Computed nanobody variants against the ribonuclease P protein component of Candidatus Woesebacteria

Target, the ribonuclease P protein component: MLPHRYSLAQEREFARVKKEGKTLQSESFGASFIYEGENIPSRFGFIVSNKISKLAVERNRIKRAMKEGVRGMLEKVDFGFLAVFFAKPTATKRTGEEITNEVKEVITKII
Starting nanobody, numbered sequentially along the chain: EVQLVESGGGLVQPGGSLRLSCTTSTSILIFYRMGWYRQAPGKQRELVASIFDNGITLYADSMKGRFTISRDNARNTVFLEMNNLTTEDTAVYYCNAKLIDSGGTLDEYWGQGTQVTVSS

This is the structural model for those sequences.
Amino acid sequence: MLPHRYSLAQEREFARVKKEGKTLQSESFGASFIYEGENIPSRFGFIVSNKISKLAVERNRIKRAMKEGVRGMLEKVDFGFLAVFFAKPTATKRTGEEITNEVKEVITKII
Amino acid sequence: EVQLVESGGGLVQPGGSLRLSCTTSTSILIFYRMGWYRQAPGKQRELVASIFDNGITLYADSMKGRFTISRDNARNTVFLEMNNLTTEDTAVYYCNAKLIDSGGTLDEYWGQGTQVTVSS
């Protein structure tokens, strides 16, 4: 489980990452990010809209898989990153493990 | 296509210093996230340092305080200054360039590597 201190909570931070960040596309999601330096704790947001699935259980499955990918990479990204992951419809056709691995690959690419 | 050429590797005694250089074929280096990686025999390639296009640097924990990444955009060159070297720093060092295009795709380029050997 990704600890709550890594959660992006404020809408202005979310809007800032979307507006100012670089966006890398993956099969199951897009990821927008800013790197601001090692003195700033990382914060991560995860968006799975109703357009992805009407079923809450499926949206939660996708969100948990993305969070697990970040949790597995925290030693590399515990500081400096402000990032938001946006699920794509293709995520509904992917296993949790596949989505988790995609997140790890994206994190490897941005560092 | 971006071409990267590393230089400055060699044999150095423990406690010594080296400065690695990476010359790029692109005149638009300012848009790239540049990095140095290394690979010791029998080990996986690992990140040493990154310098992002906004100029902010990221270092692997074991390199902090000993290594400095920098760039000279006018000369299309990225540097890695390595100080207080130990035998554990022996590896092939690779220059890496990453660009995220307008479509959100990562373009990634690697140099051929330069050998650094720390031996008494």
């Amino acid at each position: 489980m990704l600890p709550h201190r890594y959660s992006l909570a404020q809408e202005r931070e979310f809007a800032r990452v979307k507006k100012e960040g670089k966006t890398l596309q993956s099969e199951s999601f897009g990821a927008s990010f800013i790197y601001e330096g090692e003195n700033i704790p990382s914060r991560f947001g995860f968006i799975v809209s109703n357009k992805i699935s009407k079923l809450a259980v499926e949206r939660n499955r996708i969100k948990r898989a993305m969070k697990e990918g970040v949790r597995g990479m925290l030693e590399k990204v515990d500081f400096g990153f402000l990032a938001v992951f946006f699920a794509k419809p293709t995520a509904t056709k992917r296993t949790g493990e596949e989505i988790t691995n995609e997140v790890k690959e994206v994190i490897t690419k941005i560092i | 296509e971006v071409q990267l050429v590393e230089s400055g590797g060699g044999l150095v005694q423990p406690g010594g210093s080296l400065r690695l250089s990476c010359t790029t074929s692109t005149s638009i280096l300012i848009f790239y996230r540049m990095g140095w990686y290394r690979q010791a025999p029998g080990k996986q390639r690992e990140l040493v340092a990154s310098i992002f296009d906004n100029g902010i640097t990221l270092y692997a924990d074991s390199m902090k305080g000993r290594f400095t990444i920098s760039r000279d955009n006018a000369r299309n060159t990225v540097f890695l200054e390595m100080n207080n070297l130990t035998t554990e720093d022996t590896a092939v060092y690779y220059c890496n360039a990453k660009l995220i295009d307008s479509g959100g795709t990562l373009d990634e380029y690697w140099g051929q590597g330069t050998q650094v050997t720390v031996s008494s």

All structures and binding outcomes given here are computed; none has been measured.

1. I56K/L58K is modelled as a heavy loss for binding, so the parent sequence stays as it was. Both positions lie in CDR2. In the parent, I56 rests against the target's Y35 and E36, and L58 against its Y35 and I111. The substitutions replace two greasy side chains with charged ones, but the model cannot place either lysine reliably, so the contacts do not explain the loss.

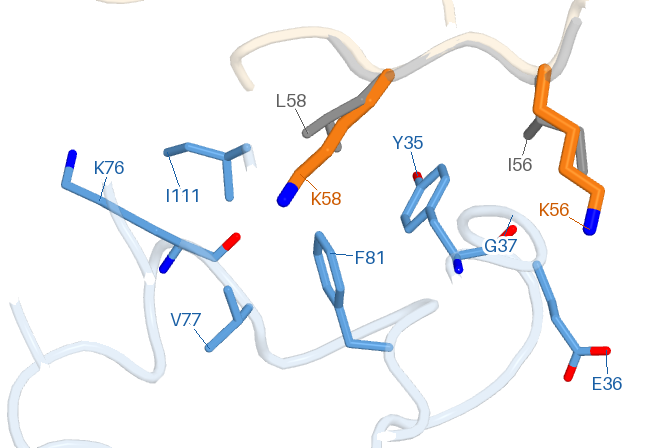
Close-up of I56K/L58K laid onto the earlier design's pose, with old side chains in gray, new ones in orange and the target's Y35, E36, G37, K76, V77, F81 and I111 in blue. These views use one predicted model apiece and draw its polar contacts as dashes; a bond that most other predictions lack is treated as absent in the text.

2. Grafting I56K/G103R onto the parent sequence is predicted to improve its grip on the target, and both substitutions are carried forward. K56, in CDR2, keeps the contact with the target's Y35 and E36 and adds a side-chain hydrogen bond to the backbone of E36. Lysine's positive charge probably suits this acidic neighbor. R103, in CDR3, only grazes the target's Q25, as G103 did. The gain belongs to the pair, and I56K was also part of the failed first candidate, so its effect depends on context.

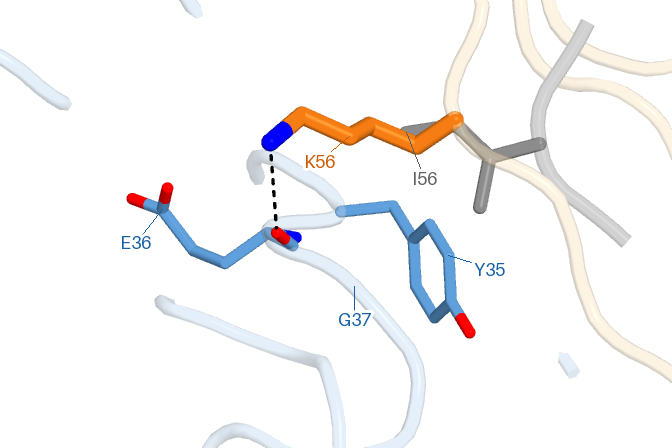
Close-up of I56K beside the target's Y35, E36 and G37.

3. Modeling suggests that, upon Y32M/K98Q, the binder loses much of its affinity for the target; the parent sequence is kept. In the parent, Y32 of CDR1 packs against the target's K22, F33 and I110 and hydrogen-bonds to the backbone of I110, while K98 of CDR3 hydrogen-bonds to the backbone of K109. Methionine has no aromatic ring, and glutamine has no charge. Neither new side chain is placed with confidence, so the cause and the share of each remain open.

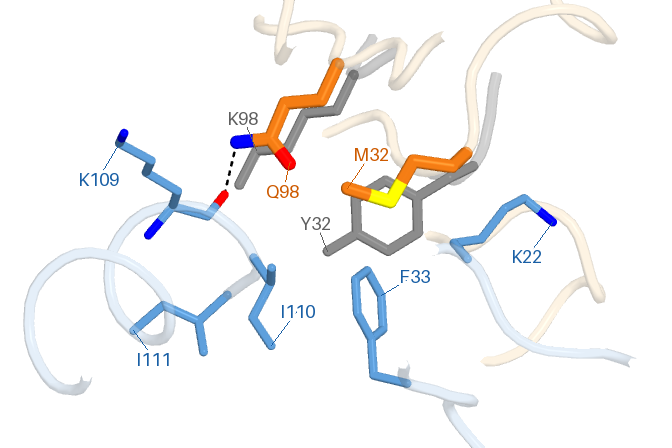
Close-up of Y32M/K98Q near the target's K22, F33, K109, I110 and I111.

4. Substitution: I30N/T57K; predicted binding call: improved relative to the parent sequence, which now takes on both changes. Position 30, in CDR1, has no lasting contact with the target before or after. In CDR2, T57 gives up a backbone hydrogen bond to the target's Y35, and K57 makes only light contact with Y35 and E38. A positive charge near acidic E38 may help, but the contacts are too slight to settle the matter or to divide the credit.

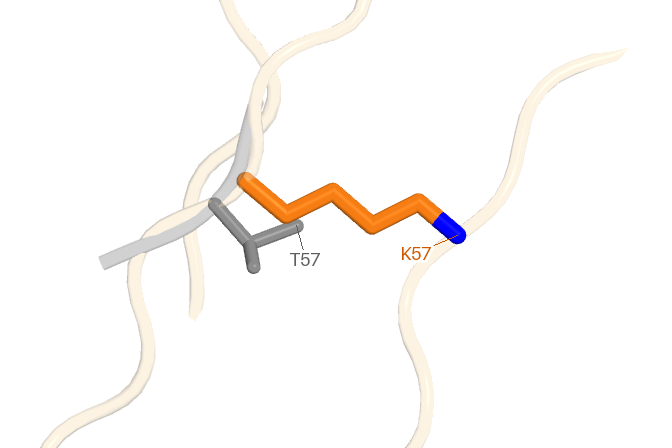
Close-up of T57K, with no target residue close enough to be drawn.

5. With I100F/L106F, the binder is predicted to hold the target less firmly, and the parent sequence stands. Both residues are in CDR3. I100 packs against the target's K22, L24 and F33; F100 keeps L24 and F33, leaves K22 and reaches K109 and I110 instead. F106 still covers K109, as L106 did. The contacts are rearranged rather than lost, so the bulk of the two rings may be what fits poorly.

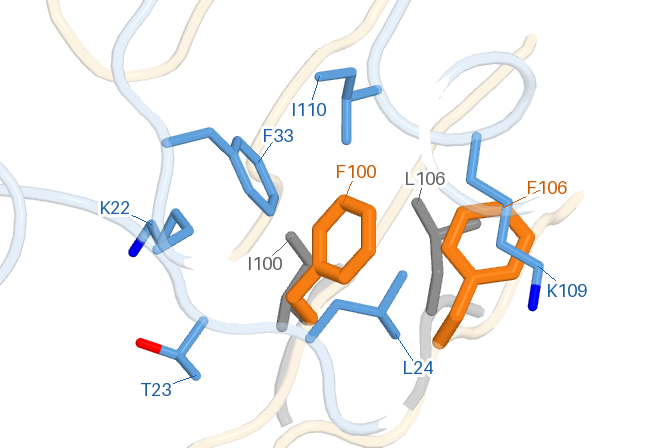
Close-up of I100F/L106F near the target's K22, T23, L24, F33, K109 and I110.

6. The Y32W/D53W variant is expected to bind the target about as well as the parent sequence, which is retained. In CDR1, W32 keeps the contacts of Y32, including the hydrogen bond to the backbone of the target's I110, and extends to I34 and F81. In CDR2, D53 loses its salt bridge with the target's K22, and W53 packs on that lysine instead. The broader aromatic surface may offset the missing charge pair.

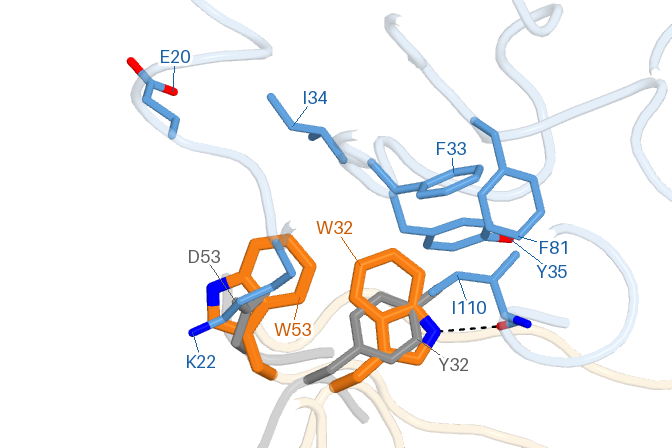
Close-up of Y32W/D53W near the target's E20, K22, F33, I34, Y35, F81 and I110.

7. Y32L/Y59F is, by prediction, a severe loss for binding, and the parent sequence is unchanged. L32 still touches the target's K22 but gives up F33, I110 and the hydrogen bond to the backbone of I110. F59, in CDR2, retains its backbone hydrogen bond to the target's E38. The likelier weak point is therefore position 32, where leucine offers neither an aromatic ring nor a polar group, though the pair was not separated.

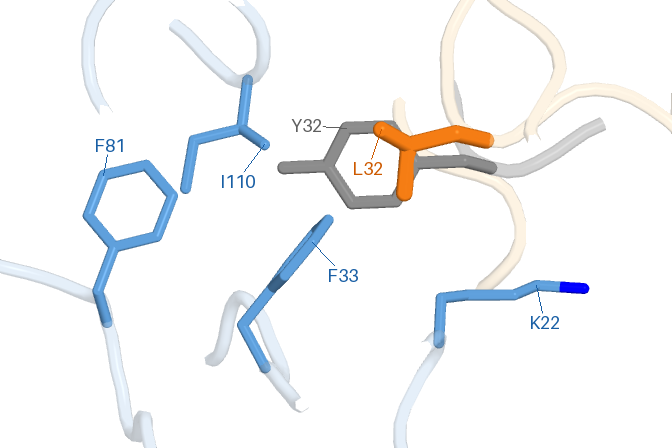
Close-up of Y32L near the target's K22, F33, F81 and I110.

8. Grafting L58K/D107Y onto the parent sequence is predicted to strengthen its grip on the target, and both substitutions are carried forward. In CDR2, K58 lies against the target's Y35 and E38, as L58 did, and now brings a charge opposite to that of E38, a plausible benefit. Position 107, in CDR3, has no lasting contact either way. Elsewhere, K98 gains a hydrogen bond to the backbone of the target's K109, and R33 loses one to the backbone of I110. L58K was also in the failed first candidate, so here too context matters.

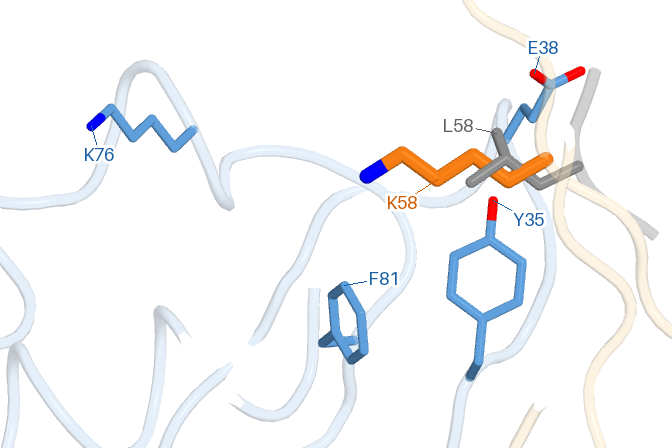
Close-up of L58K near the target's Y35, E38, K76 and F81.

9. Modeling suggests that, upon R33I/G104W, the binder loses affinity for the target, leaving the parent sequence in place. In CDR1, R33 hydrogen-bonds to the backbone of the target's I111; I33 cannot do so through its side chain and merely brushes I110 and I111. In CDR3, W104 keeps the backbone pairing with the target's Q25 and adds packing on T23, L24 and Q25. That extra surface does not rescue the pair, and the lost hydrogen bond is a reasonable suspect.

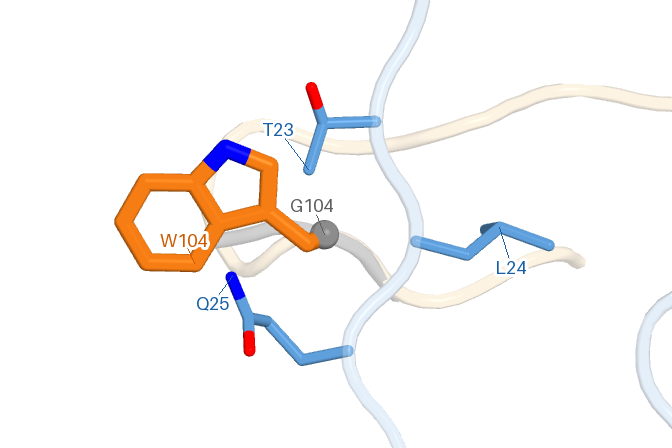
Close-up of G104W near the target's T23, L24 and Q25.

10. Substitution: K57W/K58F; predicted binding call: weakened relative to the parent sequence, which is kept. Both positions are in CDR2. W57 forms a backbone hydrogen bond to the target's Y35, while F58 has only glancing contact with Y35 and E38, where K58 packed firmly. The binder's K64 gains a salt bridge with E38. Removing two positive charges beside the acidic E38 probably costs more than these gains return.

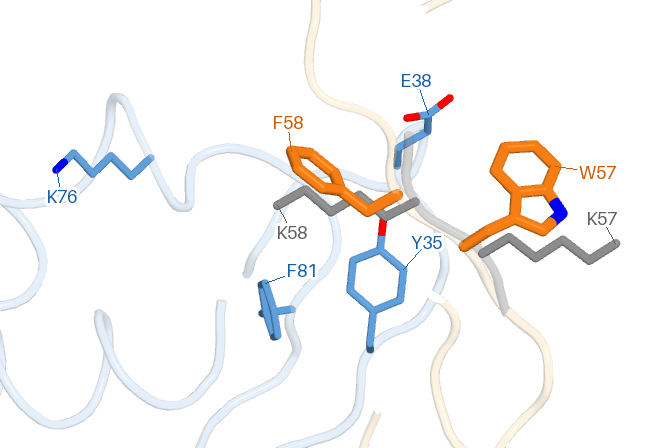
Close-up of K57W/K58F near the target's Y35, E38, K76 and F81.

11. With I100V/L106V, the binder is predicted to hold the target less firmly, and the parent sequence remains. In CDR3, V100 moves from the target's K22 to L24, while V106 still packs on L24 and K109. Valine is smaller than either residue it replaces, so it may fill this surface less completely. The two positions cannot be told apart.

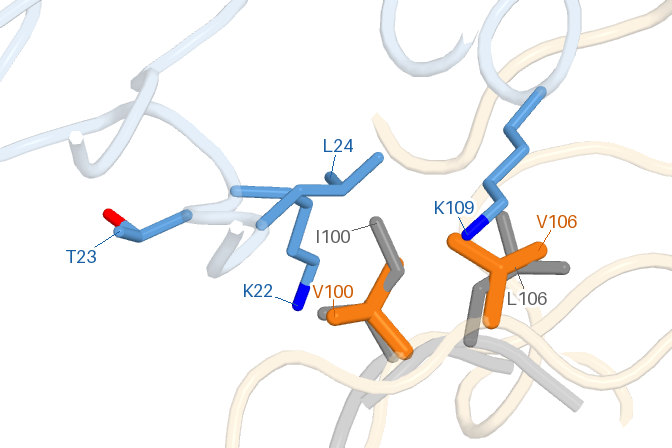
Close-up of I100V/L106V near the target's K22, T23, L24 and K109.

12. The Y32W/G104L variant is expected to bind the target about as well as the parent sequence, which is not replaced. W32 keeps the hydrogen bond to the backbone of the target's I110 and spreads over F33, I34, Y35 and F81 as well as K22 and I110. L104 preserves the backbone pairing with Q25 and adds contact with T23, L24 and Q25. These additions bring no predicted gain, and the contacts do not show why.

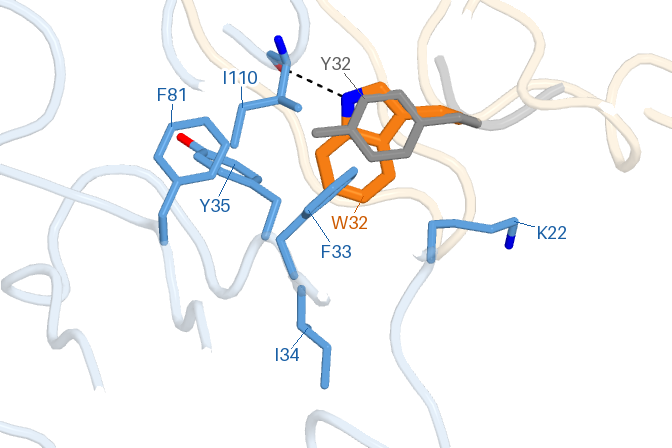
Close-up of Y32W near the target's K22, F33, I34, Y35, F81 and I110.

13. D53W/G104L is modelled as a large loss for binding, and the parent sequence holds. W53 packs on the target's K22, which D53 barely reaches, and L104 again adds contact with T23, L24 and Q25. More contact thus accompanies a much poorer prediction. Losing a negative charge beside K22 may contribute, but each substitution was neutral when paired with Y32W, so neither can be blamed alone.

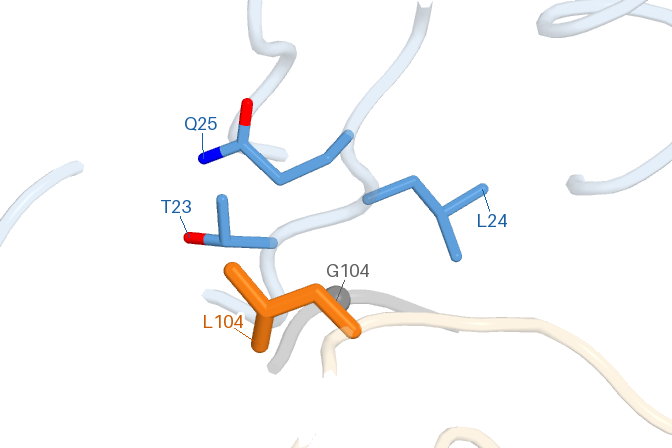
Close-up of G104L near the target's T23, L24 and Q25.

14. Grafting N54D/L106I onto the parent sequence is predicted to loosen its grip on the target greatly, so neither change is kept. In CDR2, N54 hydrogen-bonds to the backbone of the target's Y35; D54 loses that bond and scarcely touches Y35. A negative charge is also likely to be unwelcome near the target's E36. I106 keeps the contacts of L106 with L24 and K109, so its part in the loss is unclear.

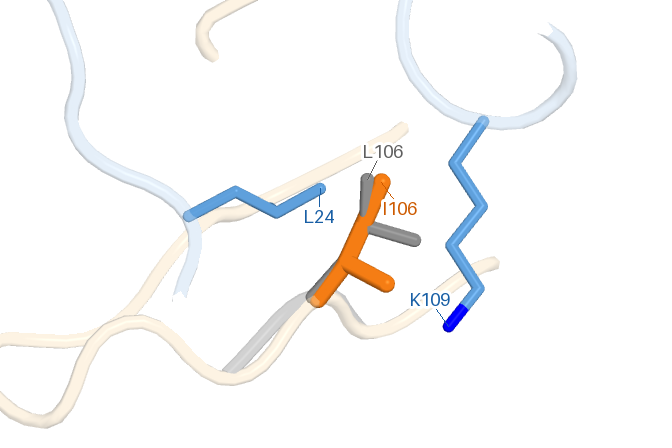
Close-up of L106I near the target's L24 and K109.

15. Modeling suggests that, upon Y32R/K56R, the binder loses much of its affinity for the target; the parent sequence is retained. R32 replaces an aromatic ring with a positive charge where Y32 packed on the target's K22, so repulsion is a likely factor. R56 keeps the charge of K56. Neither arginine has a reliable modelled position, which leaves the explanation tentative.

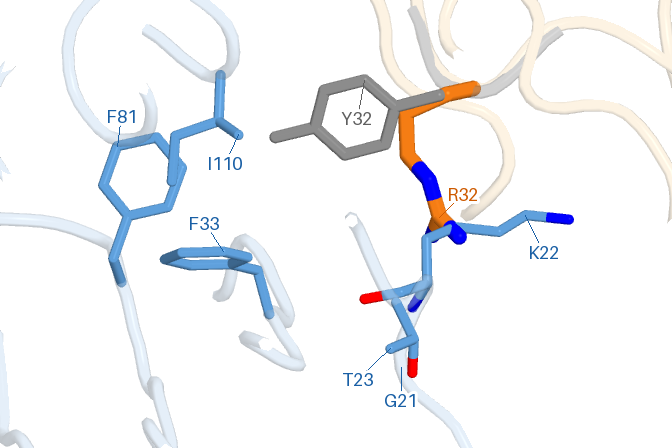
Close-up of Y32R laid onto the earlier design's pose, near the target's G21, K22, T23, F33, F81 and I110.

16. Substitution: F52L/G104E; predicted binding call: far weaker than the parent sequence, which stays. In CDR2, F52 packs on the target's Y35 and F81; L52 keeps Y35 but loses F81, perhaps because it lacks the flat ring. E104 retains the backbone pairing with Q25 and adds packing and a further hydrogen bond to that residue, yet the pair still fails.

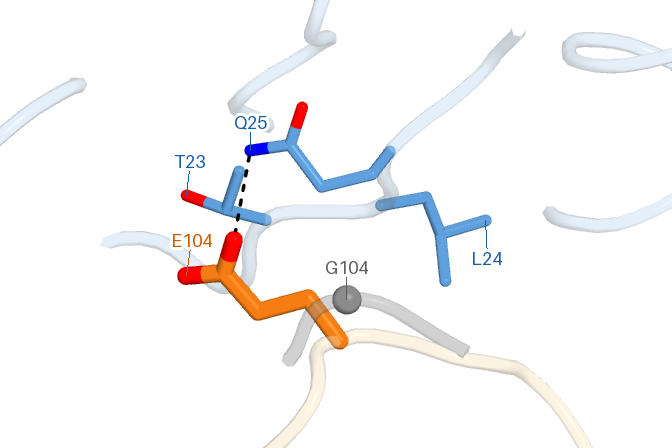
Close-up of G104E near the target's T23, L24 and Q25.

The best design overall is the parent sequence left by candidate 8, carrying I30N, I56K, T57K, L58K, G103R and D107Y. It is predicted to bind far better than the starting nanobody.

Final sequence: EVQLVESGGGLVQPGGSLRLSCTTSTSILNFYRMGWYRQAPGKQRELVASIFDNGKKKYADSMKGRFTISRDNARNTVFLEMNNLTTEDTAVYYCNAKLIDSRGTLYEYWGQGTQVTVSS

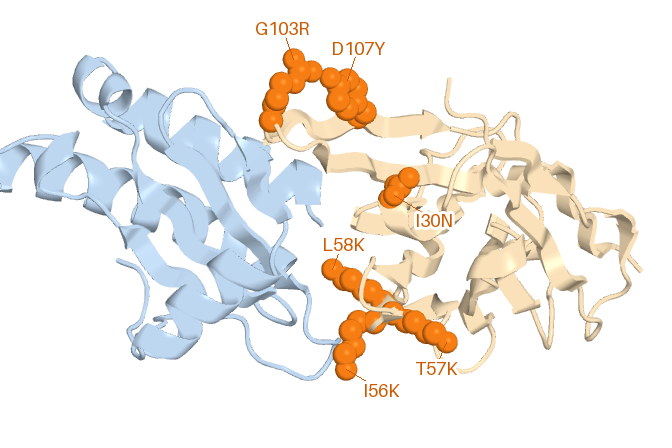
The whole final complex, with the target in pale blue, the binder in pale orange and the side chains that differ from the start as orange spheres.

What this target wants from a binder

The predictions favor positive charge in CDR2 facing the target's Y35, E36 and E38. Lysines at 56, 57 and 58 all appear in the best design, although each arrived with a partner and the first attempt at 56 and 58 together failed.

Position 32 favors a large aromatic side chain over the target's K22 and I110. Tyrosine serves, and tryptophan is tolerated in two pairings; methionine, leucine and arginine all appear in heavy losses. An aromatic ring at 52, against Y35 and F81, also looks worth keeping.

Side chains that hydrogen-bond to the target's backbone merit caution: R33, N54 and K98 were each replaced only in losing pairs. In CDR3, isoleucine at 100 and leucine at 106 outlast both larger and smaller replacements, though the two were mostly changed together. Glycine at 104 already pairs with Q25, and larger residues there add contact without any predicted gain.

The main things to avoid are negative charge at 54, positive charge at 32, and the assumption that more contact means tighter binding.